The target, a YbaB/EbfC family nucleoid-associated protein from Pseudonocardiaceae: MSSVDRTRVEALRQEYERQRDGLDELRRRMGELSVTAVSARREVSVTVGPQGTVTDLRFPTSAYRRLAPTELSTLLLRTIGEAREQVLDEAVEIMTPLLPPEFSLDPRELLSGRVSVGRFEPSEPLPPPVGTLDRAGGAGDA

The starting binder, an antibody Fv: VH: EVQLQQSGPELVKPGASVKISCKASGYSSMLYVINWVKQSHGKNLEWIGLIIYFFGVARYNQKFKGKATLTVDKSSRTAYMELLSLTSEDSAVYYCARIAIFFPDLDVWGAGTTVTVSS VL: DIQMTQTTSSLSASLGDRVTISCRASQDISYYLHWYQQKPDGTVNLLIFYAVLLASGVPSRFSGSGSGTDYSLTISNLEQEDIATYFCQQRYSKAWTFGGGTKLEIK

A model of the two together, with the target as the first chain:
């Protein structure tokens, strides 16, 4: 392997490690995500965390009293869904610029295509970055 | 040992659609990309697209836009590819491959799903 | 699309030989090149990523080299289990593409 090839390989490995370090910032920013959705007539307000967990549910005005219990239940489910969709959209916005170039997403395609994401598993945290496993490449090489 | 479990062979008529599955067993993998590859006549490999499992967001090879649709179902830990408006040119073996977003050396391939379109 | 060319479609070698498989890109792909091994039973494994980095669990007799448009996979001390078809893939452009493959046989 030539000295130029060794220099280029080292640059690639350093870029890989830089992206792994960016995972800690990603985890921090996503862990701080909190989205509040409010229904159109302010009957209900729902706050959702980064894992899709409802962390707060409020009735900011007395407008909910105009709803039958069935209507209120339907509005709550809708408002929870909207909050979860919004937190996912924000998570995508945070993650997209941090993705390795080969996996990059076009933000315009995301908006036009509408992201279809299954329900978050309430008990599943975001996984650790792969670089925090035994395969962290910088430990012996730094 | 980690393997991706792909659905079985499909024999379909021209003009129909088919949906094939790719299931990861054994763990939740939120920072993985599911990659789909077509192999024609046991030789030529073509990249179809990828879907980021956590977001359910797909990126396609332009050649396969309108032909393939990629989705995930997180509750069953299964990725799907649907092929539309099948012709004999769609007869191939289709592979799924899982790549870790930040460590692409963790590339795990399924065994392939044979799709045969017969007139 | 970036075209990937593996000029040698078939290669015969003896056990213990050193073989080199070439892959050329139609434009500079800046080390965004990966090597795959497809066994006769259809099993596909990643061997080399980013042109030069050995994938986990792959024997050290496999190595990658090259830059720009010209890349190579080298197998030293060829073994029976190395009978396979070898593909290069670029991940530089939005449309990832594969080379046509090089089938390796032991004579």
């Amino acid at each position: 392997m030539s000295s130029v090839d060794r220099t280029r390989v080292e640059a690639l490995r350093q870029e890989y490690e830089r992206q792994r370090d960016g995972l800690d910032e990603l985890r921090r920013r996503m862990g701080e995500l909190s989205v509040t959705a409010v229904s159109a007539r302010r009957e209900v307000s729902v706050t959702v965390g980064p894992q899709g967990t409802v962390t707060d549910l409020r009735f900011p005005t007395s407008a909910y009293r105009r709803l039958a219990p069935t209507e209120l239940s339907t509005l709550l489910l809708r408002t929870i869904g909207e909050a979860r969709e919004q937190v996912l959209d924000e998570a995508v916005e945070i993650m997209t610029p941090l993705l390795p170039p080969e996996f990059s997403l076009d933000p315009r395609e995301l908006l036009s295509g509408r992201v279809s994401v299954g329900r978050f598993e309430p008990s599943e945290p975001l996984p650790p970055p792969v670089g925090t496993l035994d395969r962290a490449g910088g430990a012996g090489d730094a | 040992e980690v393997q991706l479990q792909q659905s079985g062979p499909e024999l379909v008529k021209p003009g129909a659609s088919v949906k094939i599955s790719c299931k990861a067993s054994g763990y939740s993998s939120m920072l993985y990309v599911i990659n789909w590859v077509k192999q024609s006549h046991g030789k030529n490999l073509e990249w179809i697209g990828l879907i980021i499992y956590f977001f359910g967001v797909a990126r396609y090879n332009q050649k396969f836009k309108g032909k393939a649709t990629l989705t995930v179902d997180k509750s069953s830990r299964t990725a799907y590819m649907e092929l539309l408006s099948l012709t004999s040119e769609d007869s191939a073996v289709y592979y799924c491959a899982r790549i870790a977003i930040f460590f692409p050396d963790l590339d795990v391939w399924g065994a392939g799903t044979t799709v045969t379109v017969s007139s | 699309d970036i075209q990937m060319t593996q000029t040698t479609s078939s290669l015969s070698a003896s056990l213990g030989d050193r073989v080199t498989i070439s892959c050329r890109a139609s434009q500079d792909i800046s080390y965004y090149l990966h090597w795959y091994q497809q066994k006769p039973d259809g099993t596909v494994n990643l061997l080399i990523f980013y042109a030069v980095l050995l994938a986990s669990g792959v024997p050290s007799r496999f190595s990658g080299s090259g830059s720009g448009t010209d890349y190579s996979l080298t197998i030293s001390n060829l073994e029976q289990e190395d009978i396979a078809t070898y593909f290069c893939q670029q991940r530089y452009s939005k449309a990832w593409t594969f080379g046509g493959g090089t089938k390796l046989e032991i004579k």

The site combined helices and loops. In the starting model, VH set greasy side chains against target L23, M30, V92 and M95 and the loop running from L99 to L105. VL met that loop at E102 and a helix at R8, V9 and L12.

Binder residues carry VH or VL, all others belong to the target, and numbering is sequential along each chain. Every structure and binding effect here was computed, not measured. Each step mutated the working design, meaning the best one so far.

## Step 1: CDR-H3 and CDR-L1

The VH F103L + VL Y31W variant was predicted to bind about as well as the working design. In a shifted pose, VH L103 lay against R20 and L23 instead of V130, and the larger VL W31 added D5 and V9 to its contacts with R8 and L12. Losses elsewhere, including the VH R59 hydrogen bond to the S104 backbone, may have offset this. Neither mutation was kept.

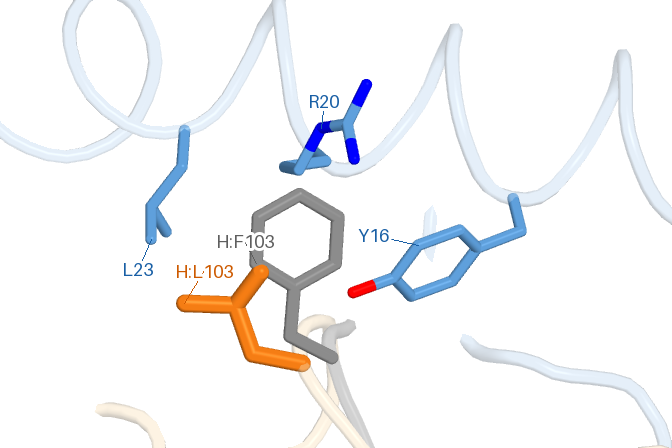
VH F103L near target Y16, R20 and L23, with the old binder laid onto the new pose (old side chain gray, new one orange, target residues blue). Throughout, dashed lines are the polar contacts of just the one model drawn; the text counts only contacts that most of the models share.

## Step 2: CDR-H2, CDR-H3 and CDR-L2

Introducing VH F54I + VH I99L + VL L53H lowered predicted affinity. VH F54 had rested on target M30 and VH I99 on target F103, while VL L53 had no steady partner. The variant could not be placed reliably, so any damage from reshaping those hydrophobic contacts is conjecture.

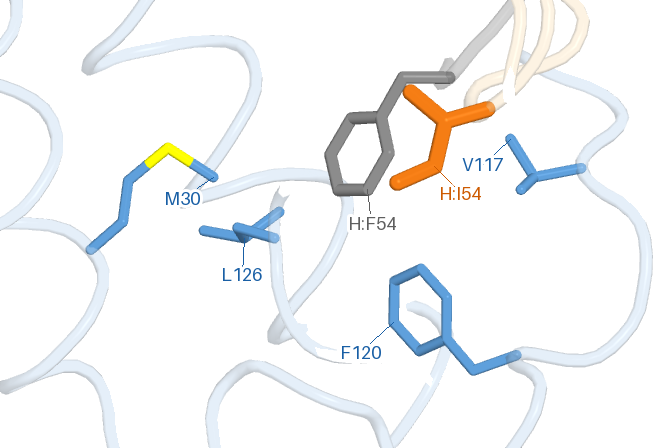
VH F54I near target M30, F120 and L126, overlaid on the earlier pose.

## Step 3: CDR-H2 and CDR-L2

Carrying VH F54I + VL V52A, the binder was impaired in modelled binding. Its pose was again uncertain. Alanine offered less surface to V9 than VL V52 had, and branched isoleucine may have been a poor substitute for a flat ring against M30. Both variants with VH F54I lost ground, but neither isolated it.

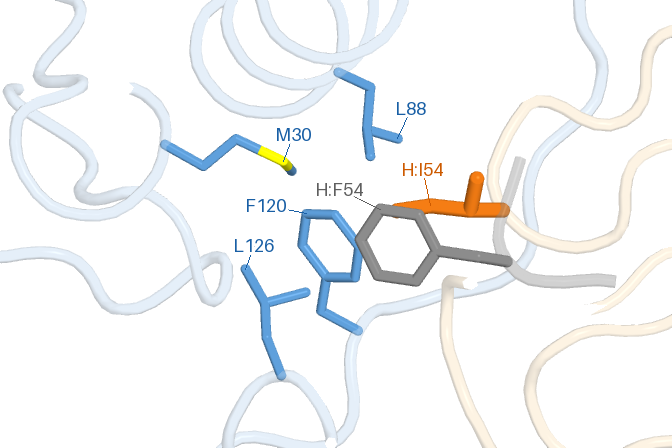
VH F54I near target M30, L88 and F120, overlaid on the earlier pose.

## Step 4: CDR-H2, CDR-H3 and CDR-L1

The VH F55K + VH F103V + VL Y31D variant was a weaker predicted binder, with no dependable pose. Every mutation removed a contacting ring: VH F55 from V92 and M95, VH F103 from V130, and VL Y31 from R8 and L12. Putting charges against largely greasy surfaces was a plausible cost, since charged groups resist losing their water.

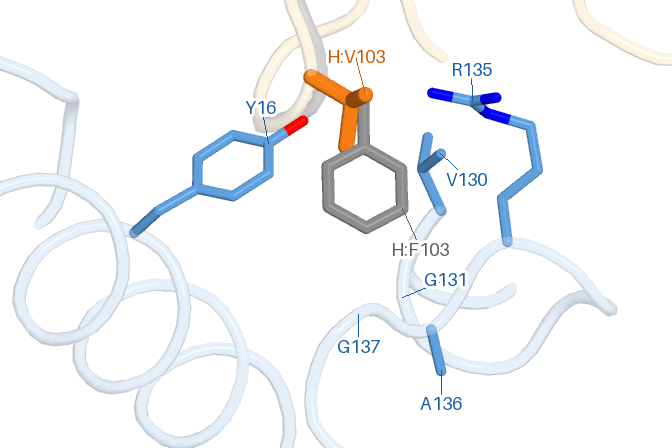
VH F103V near target Y16, V130 and R135, overlaid on the earlier pose.

## Step 5: Across the VH loops

Introducing VH S28R + VH G56T + VH D105R decreased computed affinity. VH S28 had hydrogen-bonded to E124, VH D105 had grazed Y16, and VH G56 had no steady contact. The bulky arginines may have fitted badly, or losing glycine may have strained CDR-H2. Without a trustworthy pose, the cause stayed open.

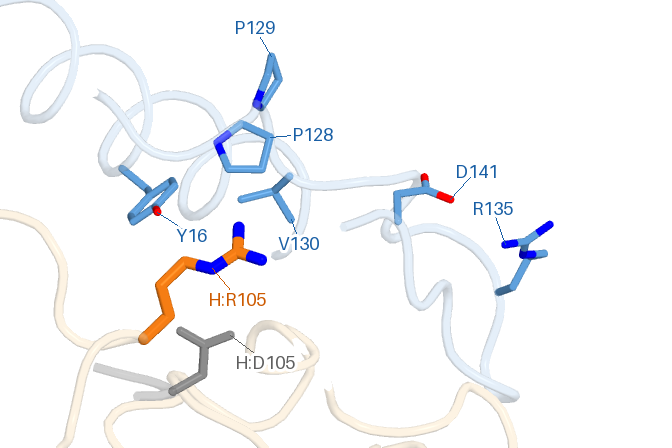
VH D105R near target Y16, V130 and R135.

## Step 6: CDR-H1 and CDR-L1

With VH L31F + VL Y31W, predicted binding was essentially unchanged, though the binder sat differently. Where VH L31 had met M95, phenylalanine also reached L23, L26, R27, M30 and L98. VL W31 held L12 but lost R8. The wider VH contact brought no net gain, and the working design stayed.

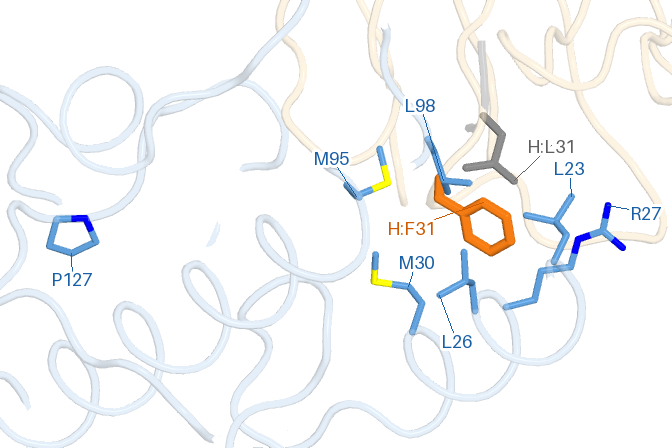
VH L31F among target L23, L26, R27, M30, M95 and L98.

## Step 7: CDR-H2 and CDR-L2

The VH I52K + VH F55D + VL S56P variant was predicted to be a far weaker binder and had no reliable pose. VL S56 had only brushed R135, but VH I52 had sat against L105, and VH F55 against V92 and M95. Charging both of these hydrophobic positions seems the likeliest reason for so large a drop.

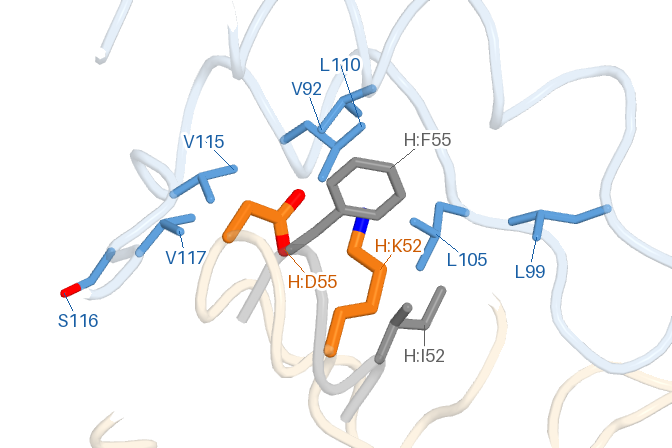
VH F55D + VH I52K near target V92, L99, L105 and L110, overlaid on the earlier pose.

## Step 8: CDR-L1

Introducing VL S30I + VL Y32M left predicted affinity about the same, in a different pose. VL position 30 had no steady partner before or after, and methionine gave up the contact VL Y32 had made with E102. That contact therefore looked dispensable, but the mutations were not retained.

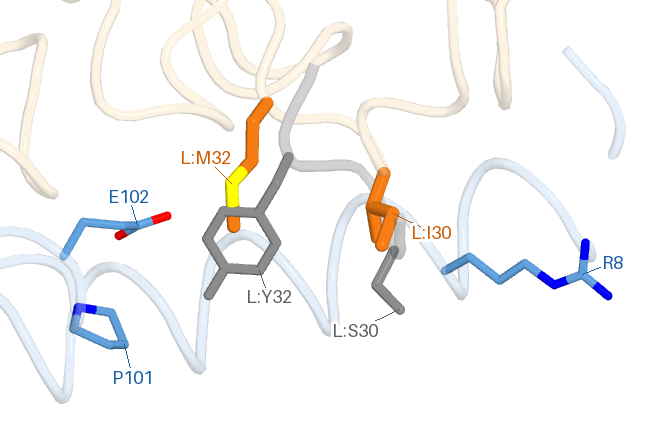
VL Y32M + VL S30I near target R8, P101 and E102.

## Step 9: CDR-H2 and CDR-H3

Carrying VH F55L + VH F102L, the binder fell behind in predicted binding and could not be placed with confidence. The rings had covered V92 and M95 (VH F55) and L23 and P100 (VH F102). Leucine is also greasy, so size or flatness probably mattered at one or both positions.

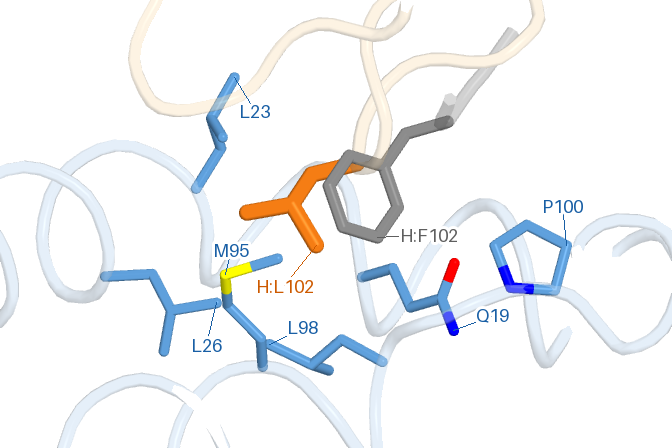
VH F102L near target L23, M95, L98 and P100.

## Step 10: CDR-H2, CDR-H3 and CDR-L1

The VH F55H + VH I99L + VL Y32W variant was a weaker binder in the prediction, its pose unresolved. Histidine kept a ring at VH 55, but a smaller, more polar one, perhaps ill suited to V92 and M95. The other mutations reshaped side chains that had touched target F103 and E102, and could also have contributed.

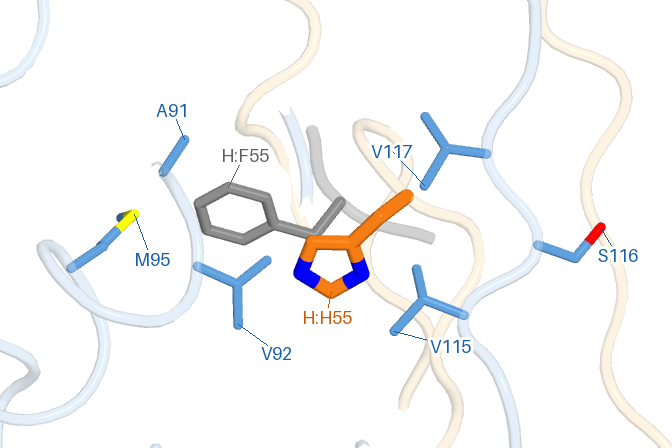
VH F55H near target A91, V92 and M95, overlaid on the earlier pose.

## Step 11: CDR-H3

Introducing VH A100G + VH F102Q + VH D105R reduced expected affinity and left no convincing pose. Glutamine replaced the ring that had met L23 and P100, and arginine reversed the charge beside Y16. VH A100 had no steady contact, though glycine could have loosened the loop. The starting binder remained the working design.

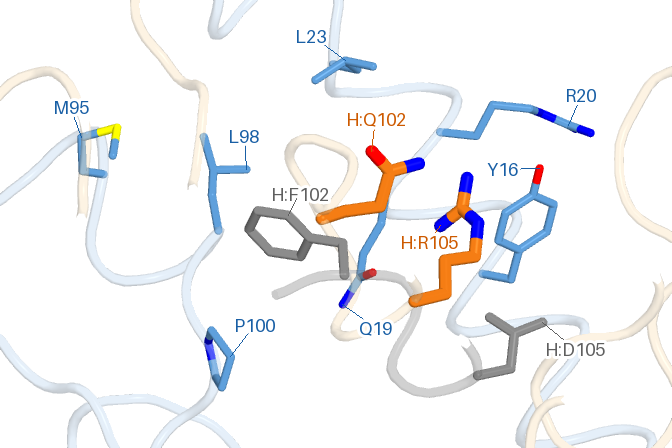
VH F102Q + VH D105R near target Y16, L23 and P100.

## Step 12: CDR-H1 and CDR-H2

Carrying VH M30Y + VH F54Y, the binder was improved in predicted binding and became the working design. The contacts did little to explain why. VH position 30 traded a faint touch on E124 for one on P127, and VH Y54 left target M30 to skim P50, Q51 and E124. The pose shifted and VL Y50 gained packing against Y16, so the benefit may have been indirect.

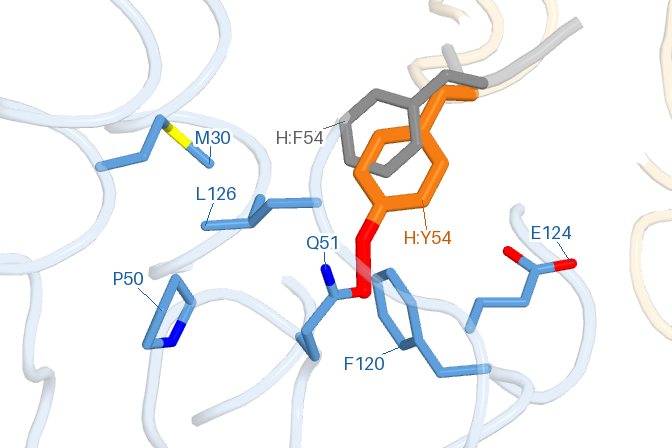
VH F54Y near target M30, P50, Q51 and E124.

## Step 13: CDR-H2 and CDR-L3

The VH F55E + VL W96Y variant was predicted to bind more weakly than the new working design, and its placement was uncertain. VH F55 had by now nestled among target M30, L88, A91, V92 and M95, an unwelcoming spot for a carboxylate. VL W96 had lain against target F103 and hydrogen-bonded to the E102 backbone, which tyrosine might not reproduce.

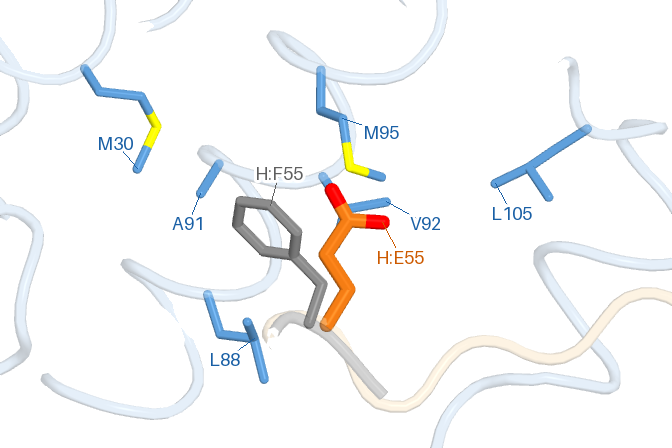
VH F55E near target M30, L88, A91, V92 and M95, overlaid on the earlier pose.

## Step 14: CDR-H2

Introducing VH I52F + VH V57I increased predicted affinity, and both were carried forward. VH position 52 moved from M95 and L105 to L99 and target F103, while VH I57 kept L110 and added E109. As the pose shifted, VH R59 formed a salt bridge with E109, VH Y30 reached target M30 and VH Y54 met A91, although VH F55 lost L88. Larger hydrophobic side chains plausibly fitted this surface better.

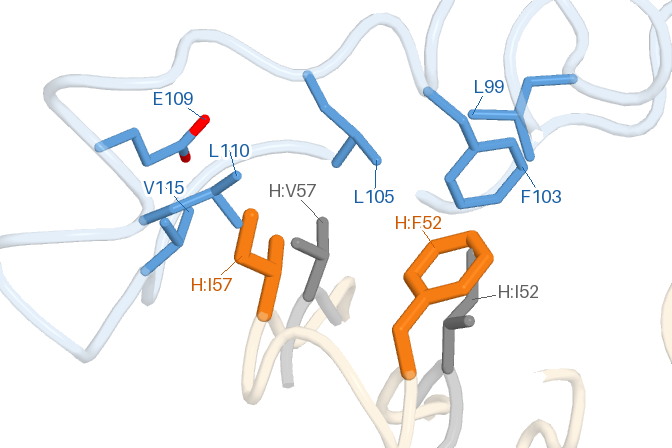
VH V57I + VH I52F near target L99, F103, E109 and L110, with the old binder laid onto the new pose.

## Step 15: CDR-H1, CDR-H3 and CDR-L3

With VH L31F + VH F103V + VL Y92H, modelled binding improved, and the variant became the working design. The pose shifted again. VH F31 added L26 to the contacts with L23 and R27, and VH V103 kept L23 while exchanging R20 for Y16 and Q19. VL H92 only grazed E102, where tyrosine had made no steady contact. The VH mutations had appeared separately in a tie (step 6) and a loss (step 4), so their value may have depended on the accompanying changes.

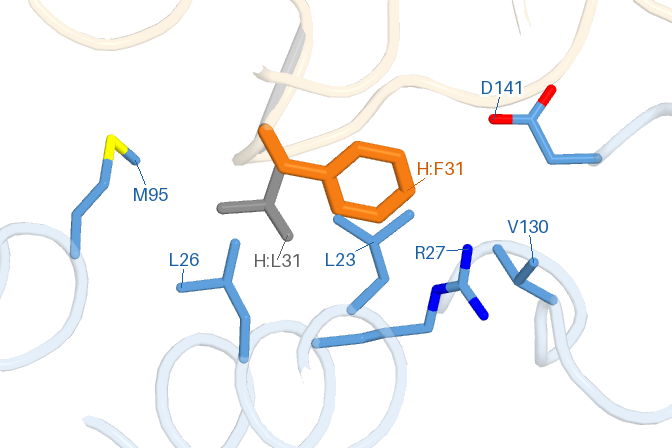
VH L31F near target L23, L26 and R27, with the old binder laid onto the new pose.

## What the target wants

The best design overall was the one from step 15: VH: EVQLQQSGPELVKPGASVKISCKASGYSSYFYVINWVKQSHGKNLEWIGLIFYYFGIARYNQKFKGKATLTVDKSSRTAYMELLSLTSEDSAVYYCARIAIFVPDLDVWGAGTTVTVSS VL: DIQMTQTTSSLSASLGDRVTISCRASQDISYYLHWYQQKPDGTVNLLIFYAVLLASGVPSRFSGSGSGTDYSLTISNLEQEDIATYFCQQRHSKAWTFGGGTKLEIK

It combined VH M30Y + L31F + I52F + F54Y + V57I + F103V with VL Y92H. Its predicted binding was far better than at the start, with moderate confidence in the interface.

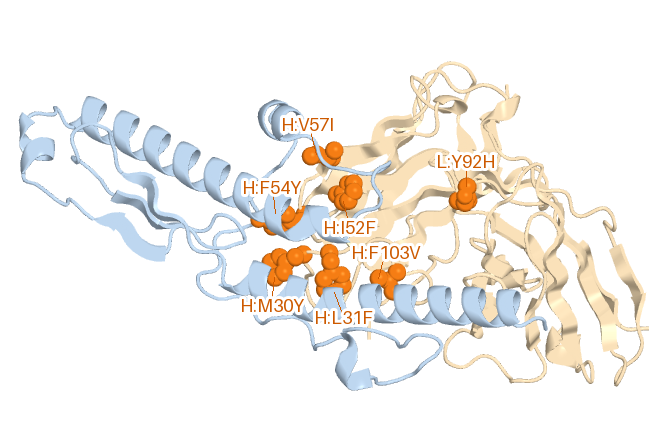
The final complex, with the target pale blue, the binder pale orange and the mutated side chains as orange spheres.

The predictions favored broad hydrophobic coverage, much of it aromatic. VH F55 lay across L88, A91, V92, M95, L105 and L110, while VH Y30, F31 and Y54 covered the helix from L23 to G31 and the loop at P50. VH F52, VH F102 and VL W96 gripped the loop from L99 to L105. Aliphatic side chains suited VH 57, by L110, and VH 103, by L23.

Polar groups were favored where they had partners: VH R59 with E109 and the S104 backbone, VH Y54 with the P50 backbone, VH D105 with Y16, and VL Y50 with Q19.

Since mutations always came in groups, the cautions are inferences. The predictions argued against charge at VH 52, isoleucine at VH 54, leucine at VH 99, arginine at VH 105 and giving up the ring at VH 102. Most consistently, they favored keeping VH F55: every variant that replaced it, whether with a charged residue, histidine or leucine, was predicted to bind worse.